The target is an anti-sigma factor antagonist from Micromonosporaceae.

Target sequence: MTSINGRWSHRICRDGATATVALSGELDMTADPALTALLTAELDHPGTEEVRADLHAVTFIDSWTISTLVRTYRAAHAGGRRFVVTQPHGHVRRVLDVAGVLATLTAPPA

Starting binder: QSIEELIKEFAENSEWKAELANELMRLLKQGFSERAVRGLLNFLDEVSQLEGFDYDKFKEFLRFLKSQ

Predicted starting complex, target first:
Amino acid sequence: MTSINGRWSHRICRDGATATVALSGELDMTADPALTALLTAELDHPGTEEVRADLHAVTFIDSWTISTLVRTYRAAHAGGRRFVVTQPHGHVRRVLDVAGVLATLTAPPA
Amino acid sequence: QSIEELIKEFAENSEWKAELANELMRLLKQGFSERAVRGLLNFLDEVSQLEGFDYDKFKEFLRFLKSQ
């Protein structure tokens, strides 16, 4: 599914209690509110215990989008579910690391 | 509501938030866009609520962004 502005897209794959949202392209504040709604809808899907945001195809992320990921993480954990970021790389991984949220967002399930 | 007003509201009645608010205001004066500073303020609001938040780490993040 490609966004209205064509800068990013997503695919959703479900396996049991895990939903994986594979994101692609460039994520900045113009991805919201669609990105927030997407991640929230997967967390709220009946039977879902974990949502994975897979960033293997994401080439850019800004501070606004990092805040969206942190907010989604906080909401998931408050509701007794898991939200985890998988496969950040290159500049995206470095930005998350310097921002101090890489370990938190990529932590394996307890 | 202007970014300057949002930054001042963030800092209200908190010394450590006031220090970070001053850093965000300096970014505006240095030519960072309102959009970029809004993203940083929103990010700061979210991460400050995480267990183990370290505002010195946020200051390091700002220095990193300035070097870009």

Every structure and binding effect described here is a computed prediction, and none has been measured.

## Mutant 1: F61Y

The binder's F61, on helix 4, rests against the target's V98 and A99. With tyrosine in its place, predicted affinity increases. The ring keeps both hydrophobic contacts and gains a hydrogen bond to the target's S63, which probably explains the improvement, although the binder's R35 loses a salt bridge to the target's D28. This mutant becomes the parent sequence.

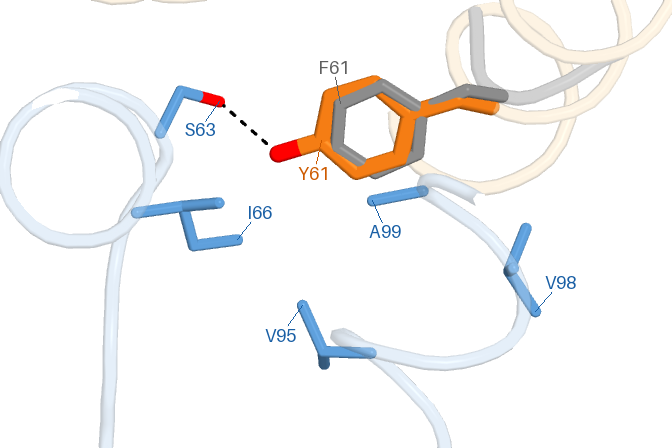
F61Y, with the old side chain in gray, the new one in orange and the target's S63, I66, V95, V98 and A99 in blue. Only one of the repeated predictions is pictured each time, with dashes for its possible hydrogen bonds; a bond that most other predictions lack is treated as absent in the text.

## Mutant 2: R35K + Y61H + F64W

R35, on helix 3, touches the target's M29. On helix 4, Y61 bonds to the target's S63 and F64 lies across its R94, V95 and V98. The mutant scores far below the parent sequence. K35 only grazes M29, H61 retains just V98, and W64 finds no lasting partner. New contacts from the binder's loop to the target's G100 and T104 apparently cannot make up for the poorer aromatic fit.

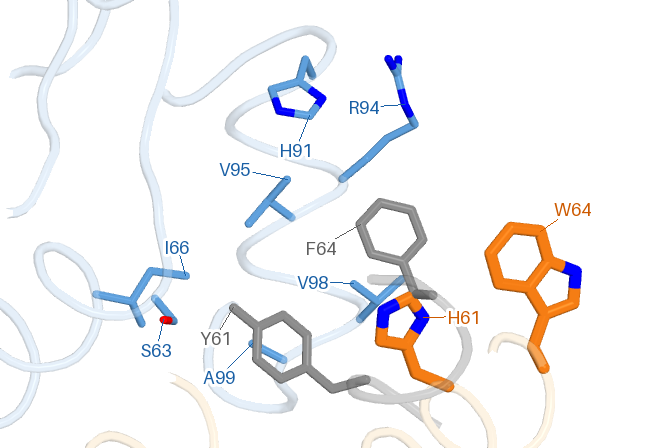
Y61H and F64W near the target's S63, R94, V95, V98 and A99.

## Mutant 3: F43Y + L50F + E60K

F43, on helix 3, contacts the target's S63, I66 and A99, while L50, in the following loop, nestles among its V70, Y73, R74 and T104. E60, on helix 4, brushes V98. This combination ranks much lower, with no reliable binding geometry. Enlarging two well-surrounded side chains may crowd the interface, though the charge reversal could also matter.

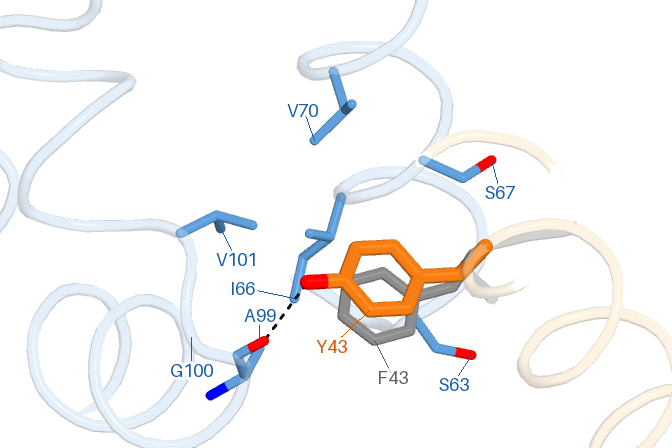
F43Y beside the target's S63, I66, A99 and V101.

## Mutant 4: N42R + E46N + Q68W

On helix 3, N42 touches the target's W64, and E46 lies along its S67 and V70 while forming salt bridges to R71 and R74. The terminal Q68 skims the target's H91. Predicted affinity decreases sharply, and the binder's placement becomes uncertain. Removing a negative charge and adding a positive one near two target arginines is a plausible cause.

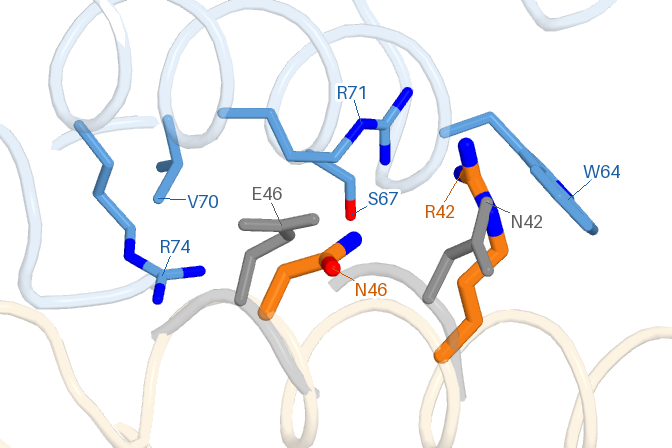
E46N and N42R with the target's W64, S67, R71 and R74.

## Mutant 5: L40F + Q49K

Both positions belong to helix 3, where L40 meets the target's S63 and Q49 hydrogen-bonds to its R74. The pair is far inferior by the score, and no dependable complex emerges. Lysine would put a positive charge beside R74, and phenylalanine may be too bulky near S63.

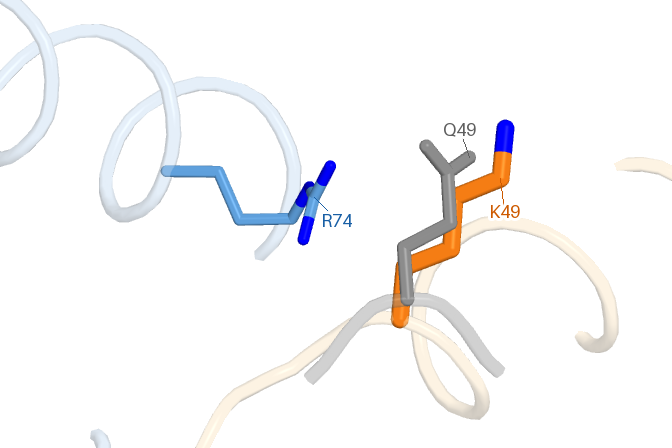
Q49K next to the target's R74.

## Mutant 6: E46F + K57R + Q68Y

E46 pairs with the target's R71 and R74, K57 on helix 4 leans on its G100, and Q68 is at the fringe near H91. The mutant is predicted to bind much more weakly, with no settled orientation. Phenylalanine cannot form salt bridges, which makes E46F the leading suspect.

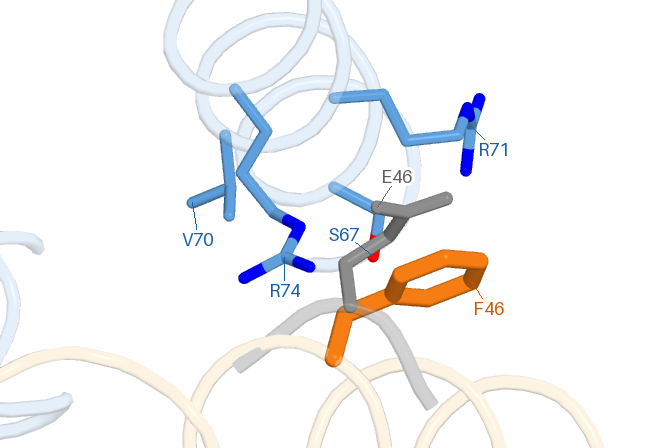
E46F facing the target's S67, V70, R71 and R74.

## Mutant 7: E46W + Q68K

Tryptophan now replaces the glutamate that pairs with the target's arginines, and lysine replaces the glutamine near its H91. The result ranks far lower and cannot be docked with confidence. Asparagine, phenylalanine and tryptophan at 46 all accompany large losses, suggesting that the negative charge matters, though each comes with a replacement of Q68.

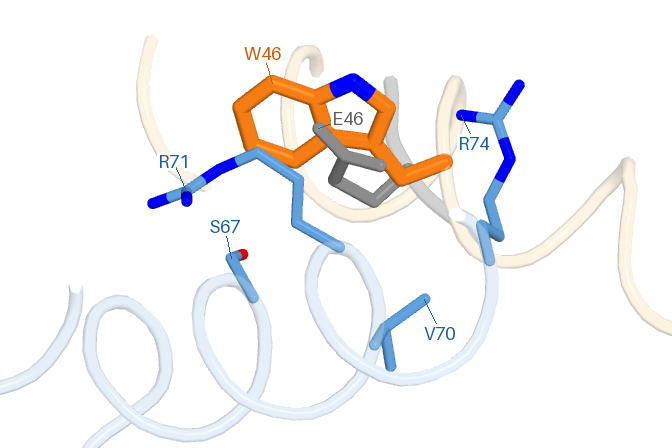
E46W among the target's S67, V70, R71 and R74.

## Mutant 8: G39H + F64D

G39, on helix 3, lightly contacts the target's S63 and W64, and the binder's F64 covers the target's R94, V95 and V98. Predicted affinity decreases steeply, leaving the arrangement of the complex unresolved. Histidine may not fit where glycine sits, and aspartate is a poor partner for two valines.

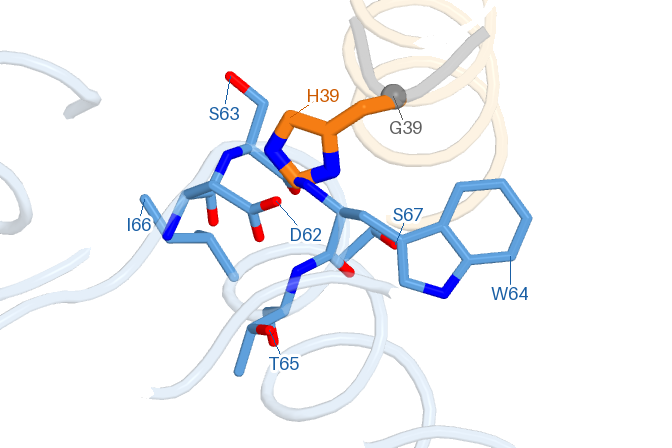
G39H, overlaid on the parent's pose, near the target's D62, S63 and W64.

## Mutant 9: Q49N + E60K

Q49 hydrogen-bonds to the target's R74, while E60 has only a glancing contact with its V98. The mutant scores well below the parent sequence. N49 hardly reaches R74, and K60 has no consistent partner. The binder's L40, F43 and Y61 lose interactions with the target's S63, while its loop region gains others at G100 and T104. The shorter amide or the reversed charge may be shifting the binder off its seat.

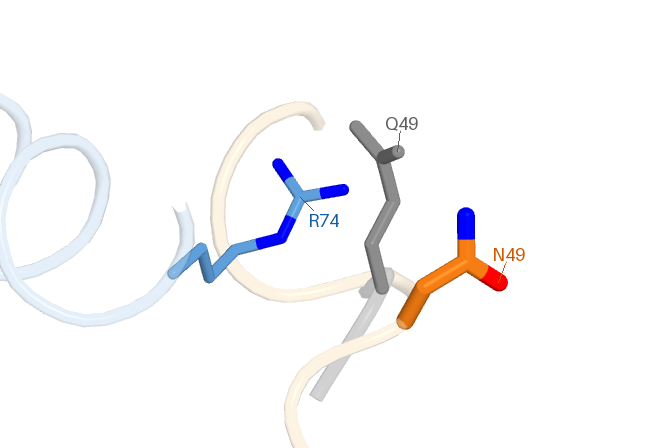
Q49N and the target's R74.

## Mutant 10: N42Q + L50W + Q68R

N42 contacts the target's W64, L50 sits among its V70, Y73, R74 and T104, and Q68 just reaches H91. This mutant is much inferior by the score and has no trustworthy bound structure. As with phenylalanine, a ring at 50 may be too large for the site, although the other replacements cloud that reading.

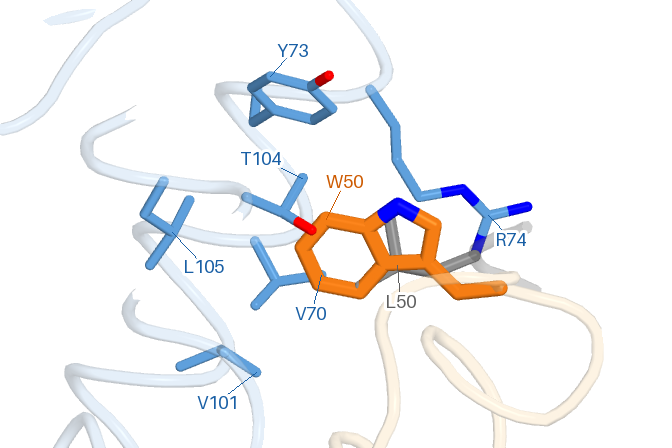
L50W amid the target's V70, Y73, R74 and T104.

## Mutant 11: N42F + F64Y

N42 adjoins the target's W64, and the binder's F64 spans the target's R94, V95 and V98. Together the replacements are predicted to bind far more weakly. F42 keeps W64 and adds a backbone hydrogen bond to the target's S67, but Y64 holds only V98. The hydroxyl that suits position 61 may be unwelcome here, where phenylalanine seems to fit best.

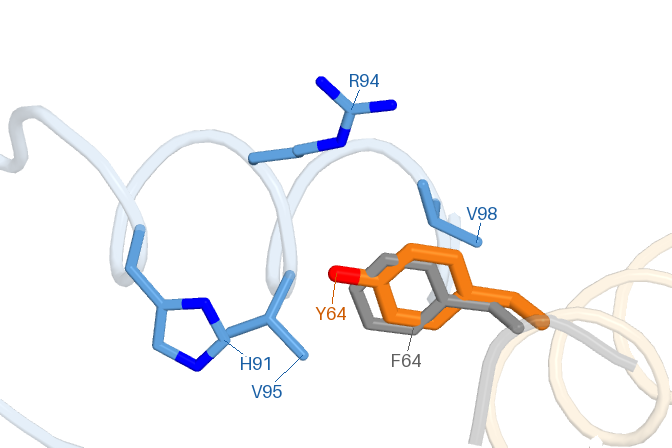
F64Y beside the target's H91, R94, V95 and V98.

## Mutant 12: N42V + E60R + Y61W

N42 touches the target's W64, E60 skirts its V98, and Y61 links S63 with V98 and A99. The mutant ranks much lower, and its binding mode is unclear. Tryptophan lacks tyrosine's hydroxyl and needs more room. A positive charge at 60 also accompanies a large loss again, so the cause remains ambiguous.

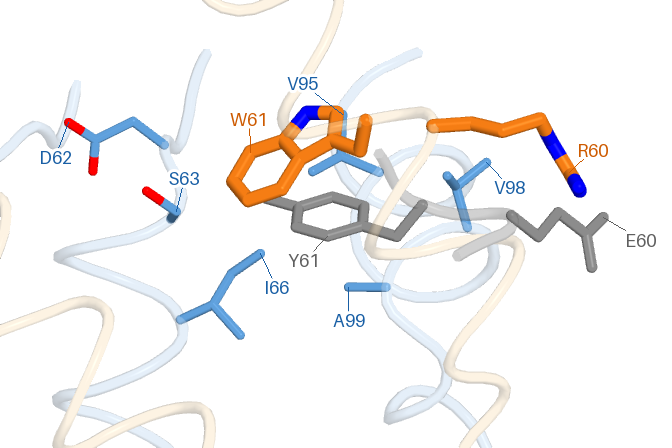
Y61W and E60R near the target's S63, I66, V98 and A99.

## Mutant 13: R38Q + F43A + R63E

On helix 3, R38 grazes the target's W64 and F43 contacts its S63, I66 and A99. The binder's R63, on helix 4, has no regular target partner. This mutant scores above the parent sequence and replaces it.

Q38 settles against W64, A43 keeps S63 and I66, and E63 stays out of contact. The backbone at binder positions 35, 39 and 40 gains hydrogen bonds to the target's W64 and S63. Meanwhile Y61 loses its bond to S63, N42 leaves W64 and V47 leaves V70. Alanine may let helix 3 sit closer, and shedding positive charge may suit the target's arginine-bearing face, but these effects cannot be separated.

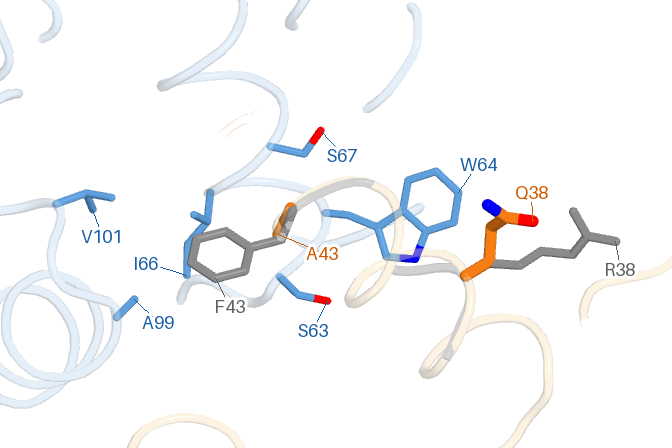
F43A and R38Q with the target's S63, W64, I66 and A99.

## Mutant 14: V47G + L50V

V47, on helix 3, now contacts the target's V101, and L50 still meets its V70, Y73, R74 and T104. Predicted affinity decreases greatly, and no convincing complex is found. Both replacements remove hydrophobic bulk, and glycine may also loosen the helix.

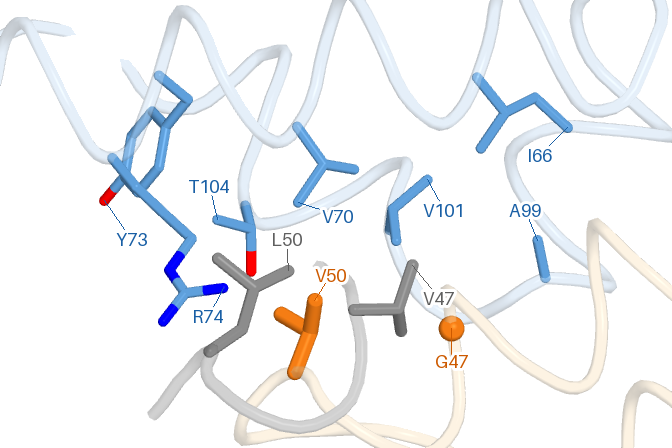
L50V and V47G near the target's V70, Y73, R74 and V101.

## Mutant 15: L50V + K57F

The same replacement at L50 is paired with one at K57, which touches the target's V98 and G100 and hydrogen-bonds to the backbone of its D97. The mutant scores far below the parent sequence, with its position on the target in doubt. Phenylalanine cannot make that bond, and valine may be too short. Larger and smaller residues at 50 both fare badly, hinting at a close fit for leucine.

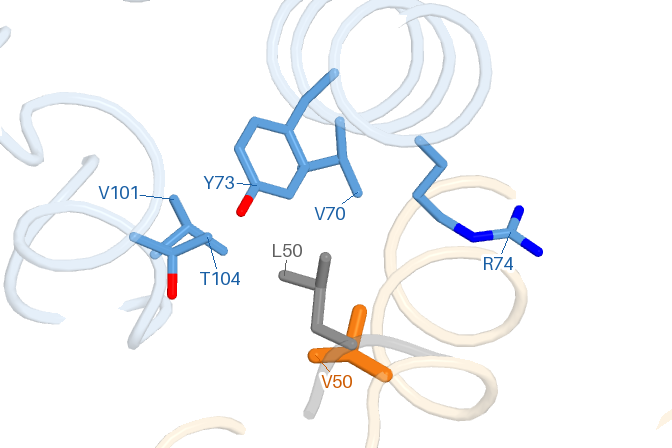
L50V, overlaid on the parent's pose, with the target's V70, Y73, R74 and T104.

## Mutant 16: R35D + F53Y

R35 touches the target's M29 and bonds to its W64 through the binder's backbone. F53, in the loop, makes no persistent target contact. This pair is predicted to bind more tightly and becomes the parent sequence.

D35 preserves both interactions, while Y53 hydrogen-bonds to the backbone of the target's A99 and rests on G100. The binder's V47 moves from V101 back to V70, and A43 leaves S63 and I66. Tyrosine's new anchor is a likely contributor, though the charge reversal at 35 may help too.

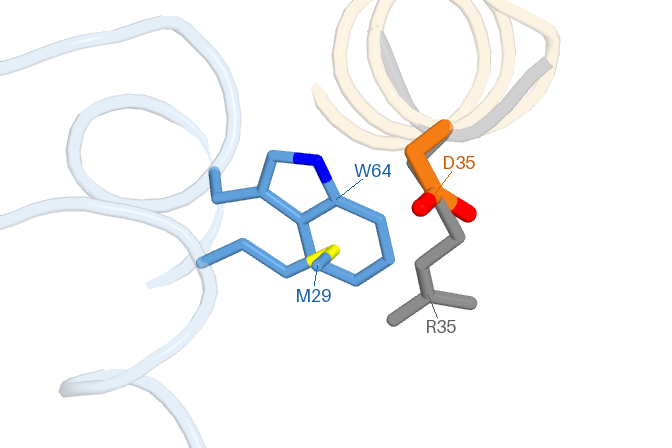
R35D beside the target's M29 and W64.

## Mutant 17: Y55F + K57R

On helix 4, Y55 makes no sustained contact with the target, and K57 rests against its G100. Predicted affinity is essentially unchanged, so the parent sequence stays. F55 remains uninvolved, while R57 keeps G100 and adds a salt bridge and a hydrogen bond to the target's D97. The contacts do not explain why these additions bring no gain.

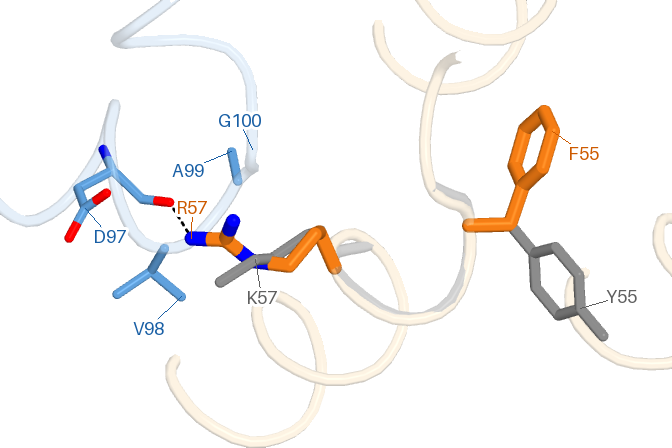
K57R and Y55F near the target's D97, V98, A99 and G100.

## What this target wants

The best design is mutant 16, which carries R35D + R38Q + F43A + F53Y + F61Y + R63E. It ranks far higher than the starting binder, with a confidently predicted interface.

Final binder: QSIEELIKEFAENSEWKAELANELMRLLKQGFSEDAVQGLLNALDEVSQLEGYDYDKFKEYLEFLKSQ

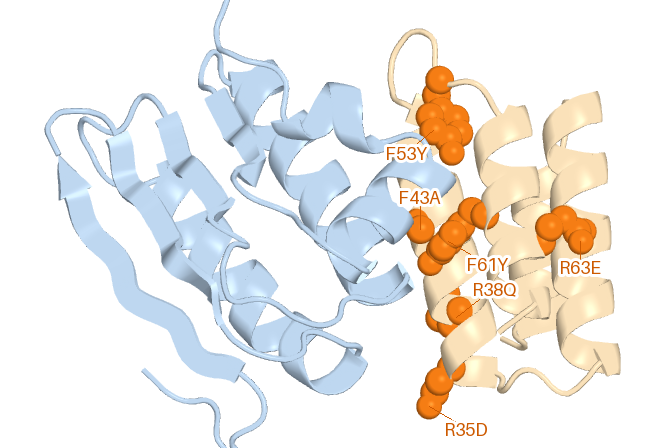
The final complex, with the target in pale blue, the binder in pale orange and the side chains that differ from the start as orange spheres.

Along helix 3, the predictions favor a negative charge at 46 for the target's R71 and R74, with glutamine at 49 to reach R74. The binder's V47 and L50 supply medium-sized hydrophobic groups around the target's V70 and Y73. Small residues at 39 and 43 appear to let the helix approach S63 and W64, where D35, Q38 and L40 make contact, partly through backbone hydrogen bonds.

In the loop and helix 4, they favor tyrosine at 53 for the backbone of the target's A99, tyrosine at 61 against its I66, V98 and A99, and phenylalanine at 64 across R94, V95 and V98. Either lysine or arginine serves at 57, beside G100.

The predictions discourage removing the charge at 46, resizing L50, swapping the rings at 61 and 64 for others, and placing positive charge at 49 or 60. Only F61Y is tested alone, so the other preferences are inferred from replacements made together.